Interviewer: The starting design is an antibody Fv against the nonstructural protein of Dulem virus 169.

The target sequence: MKKFLYVSFDSCAGMYSFFGEFVNDAVATRHFNSLVKDTPVPSDFCLYRTGSYLTETGVIDAEHDVVFICRGEKVM

The starting design: VH: EVQLQESGPSLVKPSQTLSLTCSVTGDSITSTLWNWIRKFPGNKLEYMGYINYYGDTAYNPSLESRISITRDTSKNQYYLQLNSVTTEDTATYFCARLHYFDRNQYWGQGTTLTVSS VL: QAVVTQESALTTSPGETVTLTCRSSTGAVTEANLANWVQEKPDHLFTGLIGGTDTRVPGVPARFSGSLIGDKAALTITGAQTEDEAIYFCALLKLVLLVFGGGTKLTVL

Structure prediction before any mutation:
Amino acid sequence: MKKFLYVSFDSCAGMYSFFGEFVNDAVATRHFNSLVKDTPVPSDFCLYRTGSYLTETGVIDAEHDVVFICRGEKVM
Amino acid sequence: EVQLQESGPSLVKPSQTLSLTCSVTGDSITSTLWNWIRKFPGNKLEYMGYINYYGDTAYNPSLESRISITRDTSKNQYYLQLNSVTTEDTATYFCARLHYFDRNQYWGQGTTLTVSS
Amino acid sequence: QAVVTQESALTTSPGETVTLTCRSSTGAVTEANLANWVQEKPDHLFTGLIGGTDTRVPGVPARFSGSLIGDKAALTITGAQTEDEAIYFCALLKLVLLVFGGGTKLTVL
């Protein structure tokens, strides 16, 4: 079974932070949107996928470059 | 309205340290990410580095051995220090509030530094 | 490290559509690079136009648009005006820092 690894980018800090592991981008996006909606400006954040691993082996496969998933939704 | 203004010397000798100040009005320097950029003769821009709202810094790898960015939150100022300058550091230096997305950008007017003996 | 390349100069006429491009030496430009476009007018007047590849900064005229075209980021000016004569820089996010391109001087005749 493959699980995916995600980081968030805070555009006001210029920093990536580990966000979590999820089965796919859709599940990760749902959790990301739930988290950032409680921040003052959700659209300052974006979600990237940084890698995956196999649950059978524990072997991590890192993305060569992070893959852009989504930006936090503007509150209007 | 957010305004940024650079101040510092216009002439520095080789091997000396350049020190510049950016004074910010209209926003707190603890609100976001604040940048230093320089423009060389011949139109080339170089991103030098930032200080963020945590006070953490990131620097262009080509400058990392010589650059320091600091701040004084009580004065709402942030600073550039560049050690061991050479004539290749002659440029116009800008402080700026950039953004990776669509927030408005604010740039200082720029301050021209000449490095010569 | 990454070299970001732009056309050195382009010439257009009022009312024409012109596209400026932005290429990275390390591979295709993607949405992860959060391409930015900045206009410079005399004397050192910088104005942000586009961020996050295609998102217009508030107050920027609708004739400016950003996109990815093939492996490059692009700034398109639909219906160029004489006041659009300027130098245009792209910047790409590489790791945590922006990397500027060499700039394109746009002449509107």

How does it sit?

Designer: Every structure and binding outcome here is computed, not measured. HC and LC mark the antibody's heavy and light chains, each numbered sequentially; residues without either label belong to the target.

The heavy chain surrounds the target's Ser11–Ala13 loop, with HC Leu33 and HC Asn52 hydrogen-bonding to its backbone. In CDR-H3, HC Tyr100 and HC Phe101 provide aromatic packing, while HC Asp102 and HC Arg103 form salt bridges. The light chain meets the strand residues Phe9, Tyr16, Tyr48 and Phe68.

Interviewer: What does HC Asp102→Glu/LC Leu93→Lys do to the interaction?

Designer: It is predicted to tighten it, and this becomes the working design. HC Glu102 keeps the salt bridges to Arg71 and Lys74. LC Lys93 still lies against Phe9 and adds a hydrogen bond to Tyr16, which leucine's side chain cannot make. That may explain the gain, though the two mutations aren't separated.

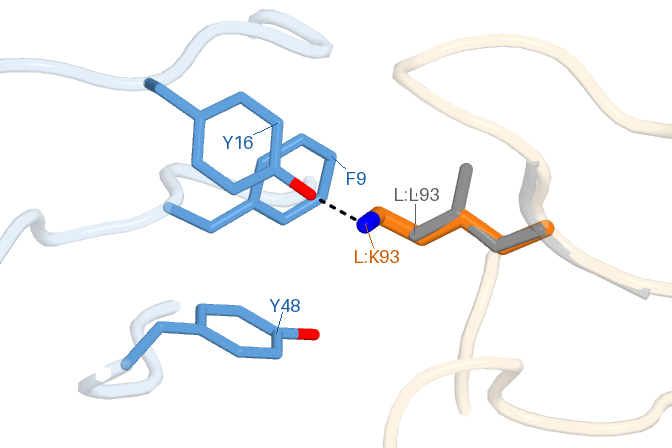
LC Leu93→Lys beside Phe9, Tyr16 and Tyr48, with the old side chain gray, the new one orange and target residues blue. Throughout, dashed lines are the polar contacts of just the one model drawn; a bond that most other predictions lack is treated as absent in the text.

Interviewer: Does HC Asn52→Trp/HC Tyr100→Phe sacrifice binding strength?

Designer: Yes, predicted strength falls sharply. HC Asn52 normally bonds to Ala13's backbone, and HC Tyr100 touches Phe9, Ser11 and Gly14. The variant cannot be placed reliably on the target, so crowding by tryptophan is only a guess.

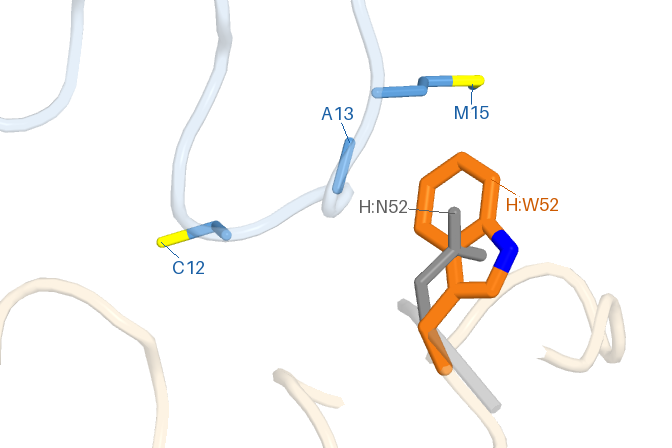
HC Asn52→Trp beside Cys12, Ala13 and Met15.

Interviewer: Pick the word for binding with HC Tyr50→Arg/HC Arg103→Leu: stronger or weaker?

Designer: Weaker, by a large predicted margin. The mutations remove a tyrosine that bonds to Gly14's backbone and an arginine that pairs with Asp44. No dependable complex emerges to show which matters more.

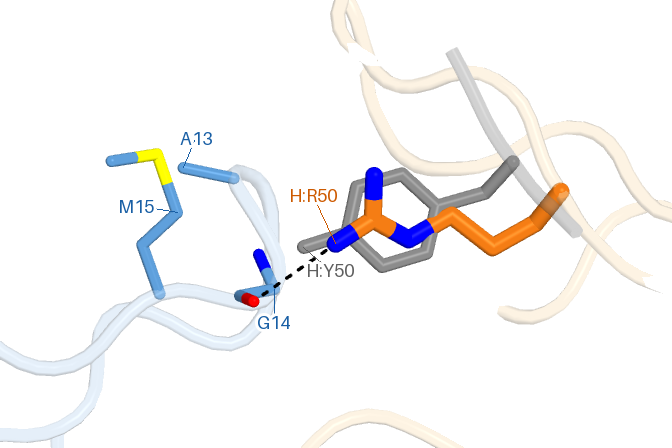
HC Tyr50→Arg beside Ala13, Gly14 and Met15.

Interviewer: What is the net effect of HC Tyr100→Phe/LC Leu34→Asp?

Designer: A net loss in computed binding. HC Phe100 keeps Phe9 and Ser11 but loses Gly14, while LC Asp34 trades packing against Phe68 for a hydrogen bond to Tyr48. A charged group may be a poor substitute for that hydrophobic contact, though either mutation could be responsible.

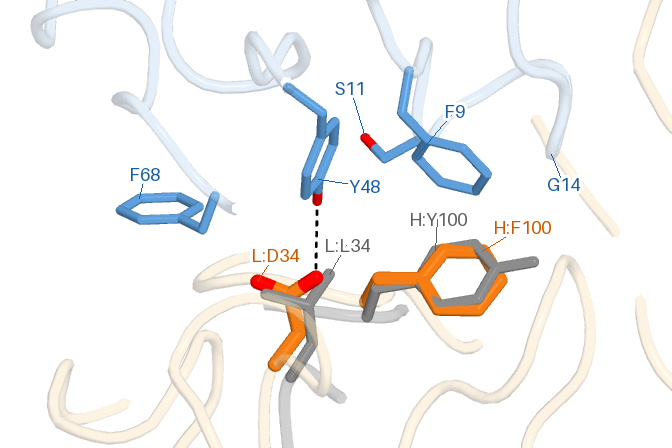
HC Tyr100→Phe/LC Leu34→Asp with Phe9, Ser11, Gly14, Tyr48 and Phe68.

Interviewer: Might HC Thr32→Asn/HC Asp56→Glu be expected to bind more poorly?

Designer: No, similar binding is expected. The longer HC Glu56 settles against Met15, but HC Asn32 draws away from Cys12, and HC Leu33 loses its backbone bond there. These shifts may cancel, and the working design stays.

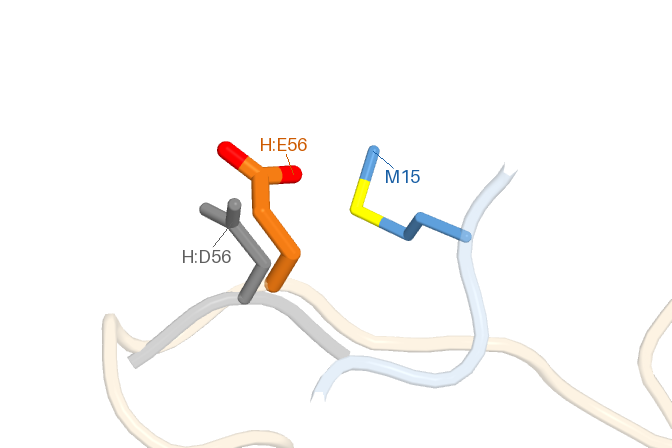
HC Asp56→Glu beside Met15.

Interviewer: Were the binder to carry HC Thr32→Arg/HC Phe101→Tyr, how would it fare?

Designer: Far worse than the working design, the prediction says. HC Tyr101 gains hydrogen bonds to the backbone of Ser43, Asp44 and Phe45 but leaves Ser11. HC Arg32 only grazes Cys12, HC Leu33 loses its backbone bond, and HC Glu102 loses its bridge to Arg71. The new bonds apparently don't repay those losses.

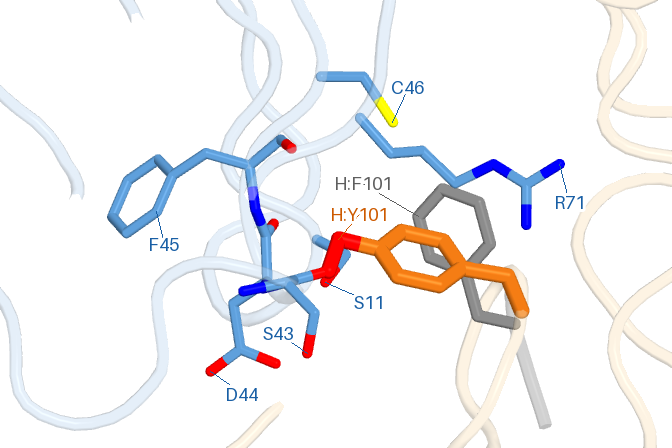
HC Phe101→Tyr with Ser11, Ser43, Asp44, Phe45, Cys46 and Arg71.

Interviewer: Say what HC Asn52→Phe/LC Thr55→Ser does to the interaction.

Designer: It is predicted to loosen it greatly, leaving no trustworthy arrangement. LC Thr55 only brushes Lys74, whereas HC Asn52 holds Ala13's backbone. Suspicion again falls on replacing that small polar side chain with a ring.

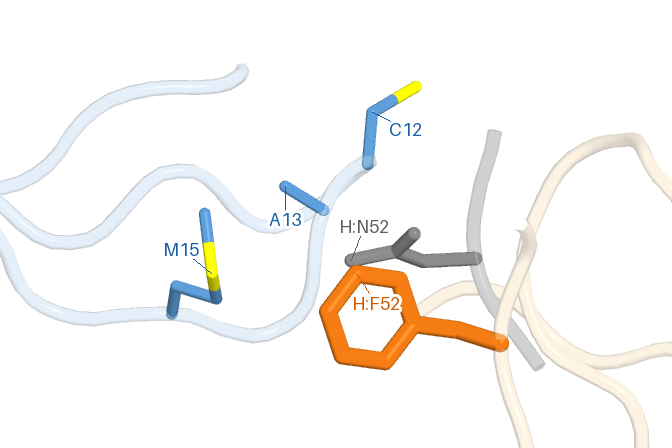
HC Asn52→Phe beside Cys12, Ala13 and Met15.

Interviewer: Does LC Thr55→Ser alone sacrifice strength?

Designer: No, predicted strength improves, and the mutation joins the working design. Serine only skims Arg71 and Lys74, so the contacts don't explain the gain. The result does point to HC Phe52 as the problem in the previous pair.

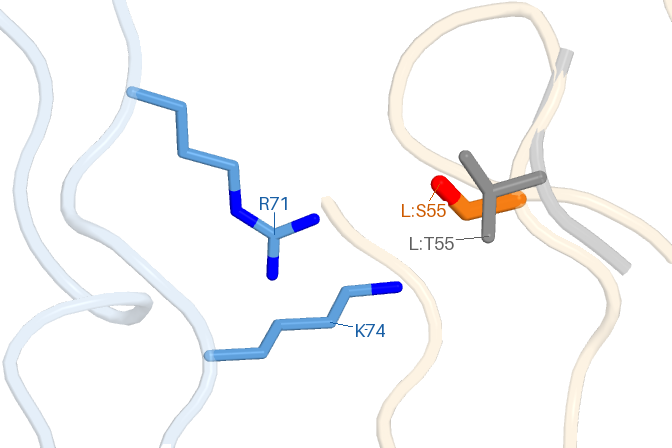
LC Thr55→Ser beside Arg71 and Lys74.

Interviewer: Stronger or weaker with HC Phe101→Tyr alone?

Designer: Much weaker, as modelled. The ring still meets Ser11, Cys46 and Arg71, while LC Ala32 loses its backbone hydrogen bond to Tyr48. The added hydroxyl seems poorly tolerated, though the contacts hardly account for so large a drop.

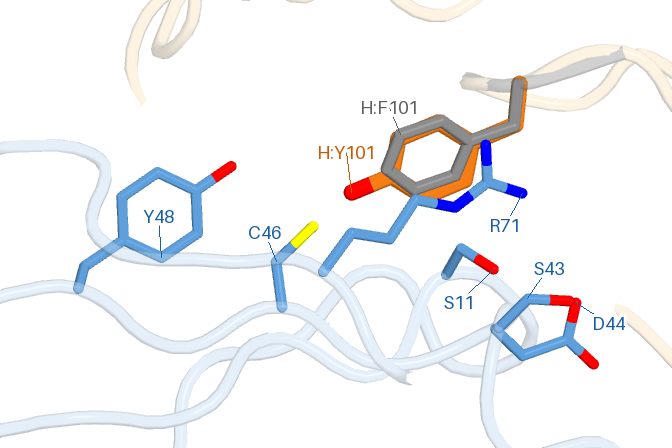
HC Phe101→Tyr with Ser11, Ser43, Asp44, Cys46, Tyr48 and Arg71.

Interviewer: What is the net effect of HC Glu102→Asp/HC Asn104→Pro?

Designer: A net gain in predicted binding, so both are carried forward. The restored HC Asp102 keeps the bridges to Arg71 and Lys74, and neither residue at HC 104 steadily touches the target. Elsewhere, HC His99 gains a hydrogen bond to Asp44, and LC Lys93 gains one to Tyr48. Proline restricts the backbone and may shape CDR-H3 favorably, but its contribution isn't isolated.

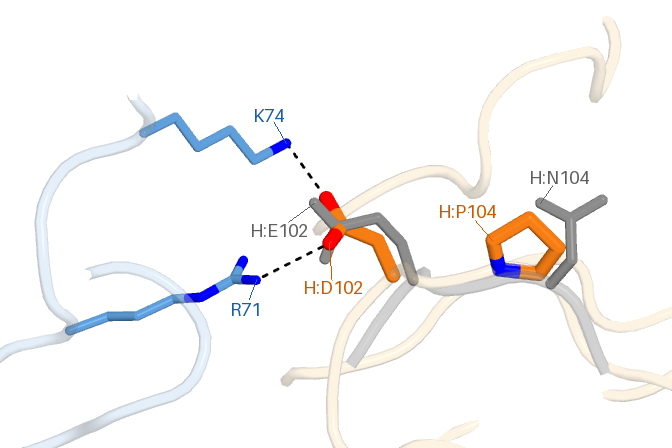
HC Glu102→Asp/HC Asn104→Pro with Arg71 and Lys74.

Interviewer: Might LC Ser55→Thr bind more poorly?

Designer: No, computed binding is about the same. In the working design, serine now hydrogen-bonds to Arg71, while threonine makes only glancing contact with Arg71 and Lys74. Serine stays, though its earlier advantage may depend on the surrounding residues.

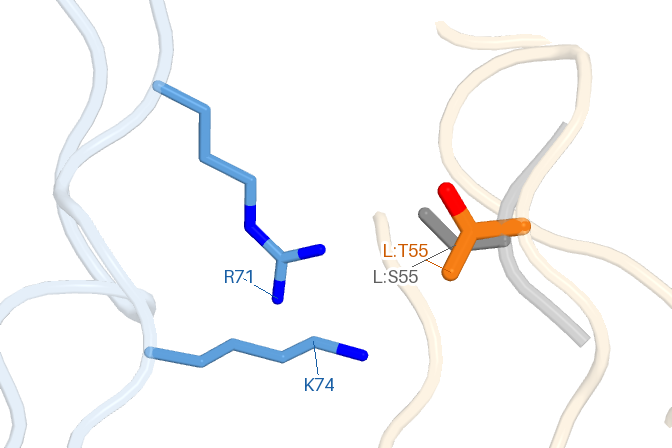
LC Ser55→Thr beside Arg71 and Lys74.

Interviewer: How would a binder carrying LC Leu95→Phe/LC Val96→Ile fare?

Designer: It is predicted to be on par with the working design, which stays. LC 95 bonds to Tyr16 through its backbone, which may explain why the side chain can change. LC Ile96 rests against Gly14 and Tyr16 as valine does.

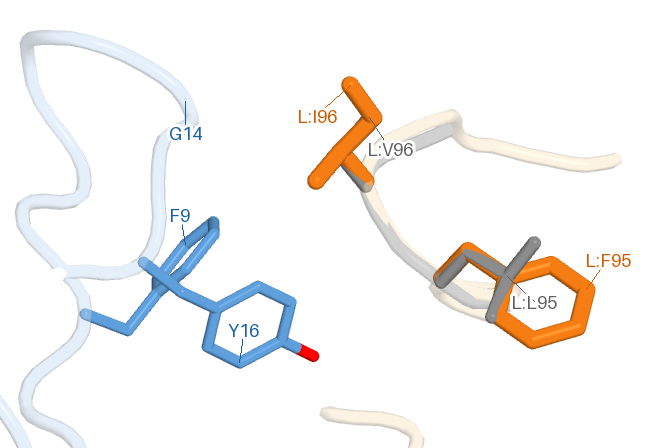
LC Leu95→Phe/LC Val96→Ile with Phe9, Gly14 and Tyr16.

Interviewer: What does HC Tyr100→Ser/LC Ser55→Glu do to the interaction?

Designer: It loosens the modelled interaction severely. LC Glu55 gains salt bridges to Arg71 and Lys74, but little HC Ser100 scarcely reaches Phe9 and Ser11 and loses Gly14. LC Leu34 also parts from Phe68, and LC Lys93 from Tyr48. The extra charge pairing seems unable to replace the lost packing.

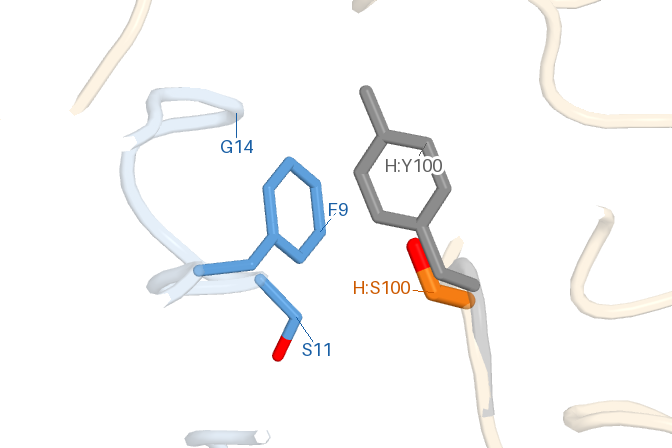
HC Tyr100→Ser beside Phe9, Ser11 and Gly14.

Interviewer: Does LC Leu34→Val sacrifice strength?

Designer: Yes, a large loss is predicted. The shorter valine misses Phe68 and only brushes Tyr48. Hydrogen bonds also vanish from LC Ala32 and LC Lys93 to Tyr48, and from LC Leu95 to Tyr16. Leucine's reach plausibly helps seat the light chain.

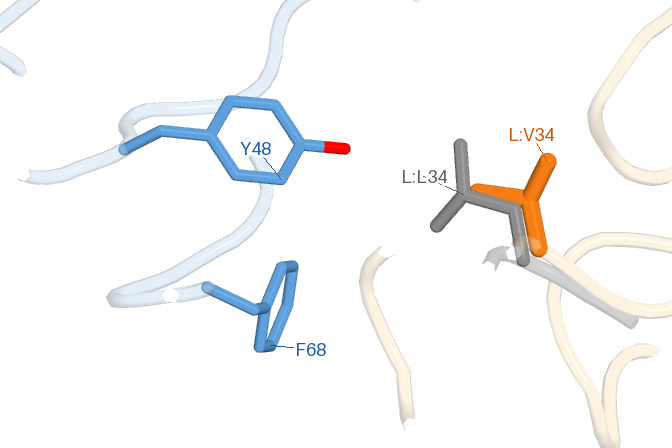
LC Leu34→Val beside Tyr48 and Phe68.

Interviewer: Stronger or weaker with HC Tyr50→Leu/LC Val96→Asn?

Designer: Neither; predicted binding is about equal, and the pair isn't kept. HC Leu50 gives up tyrosine's hydrogen bond to Gly14's backbone. LC Asn96 makes its own bond to that backbone and shifts its packing from Gly14 and Tyr16 to Phe9, so one chain may be compensating for the other.

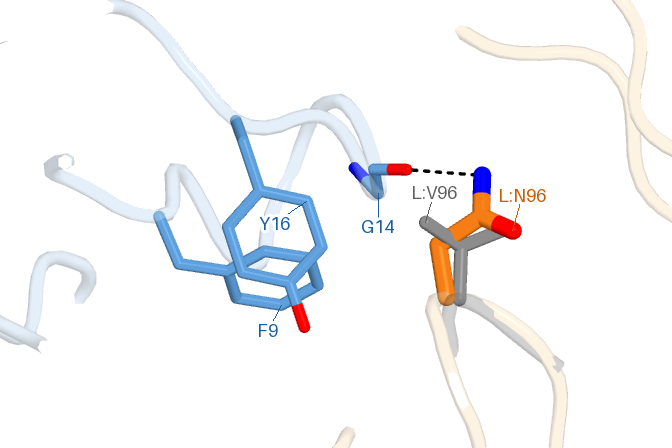
LC Val96→Asn beside Phe9, Gly14 and Tyr16.

Interviewer: Which design is best overall?

Designer: The one that differs from the start by HC Asn104→Pro/LC Thr55→Ser/LC Leu93→Lys. It is predicted to bind far better, with a confidently modelled interface.

Its sequence: VH: EVQLQESGPSLVKPSQTLSLTCSVTGDSITSTLWNWIRKFPGNKLEYMGYINYYGDTAYNPSLESRISITRDTSKNQYYLQLNSVTTEDTATYFCARLHYFDRPQYWGQGTTLTVSS VL: QAVVTQESALTTSPGETVTLTCRSSTGAVTEANLANWVQEKPDHLFTGLIGGTDSRVPGVPARFSGSLIGDKAALTITGAQTEDEAIYFCALKKLVLLVFGGGTKLTVL

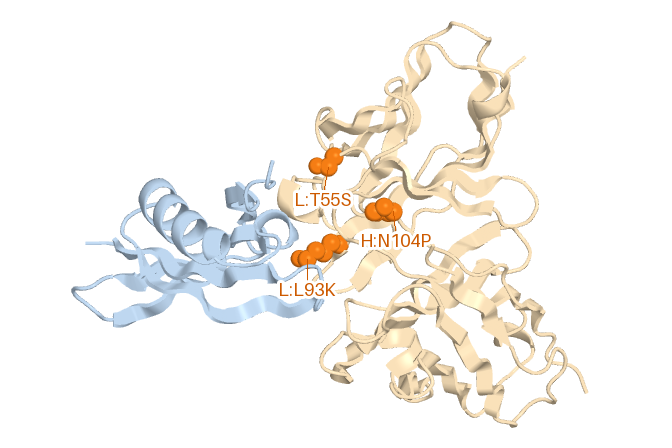
The final complex, with the target pale blue, the binder pale orange and side chains that differ from the start as orange spheres.

Interviewer: What does this target want from a binder?

Designer: Around the Ser11–Ala13 loop, the predictions favor backbone hydrogen bonds from HC Leu33 and the compact HC Asn52, with aromatic packing from HC Tyr100 and HC Phe101. They favor an acid at HC 102 facing Arg71 and Lys74, and keeping HC Arg103 opposite Asp44. Proline at HC 104, paired with HC Asp102, may help indirectly.

On the target's aromatic strands, they favor leucine's hydrophobic reach at LC 34 and a long side chain with a hydrogen-bonding tip at LC 93. Serine suits LC 55, though threonine can match it, and LC 95 and LC 96 allow some variation.

The clearest things to avoid are tyrosine at HC 101 and valine at LC 34. Paired mutations also argue against bulky rings at HC 52 and losing the ring at HC 100. New polar contacts that come at the cost of this core packing tend to leave predicted binding weaker.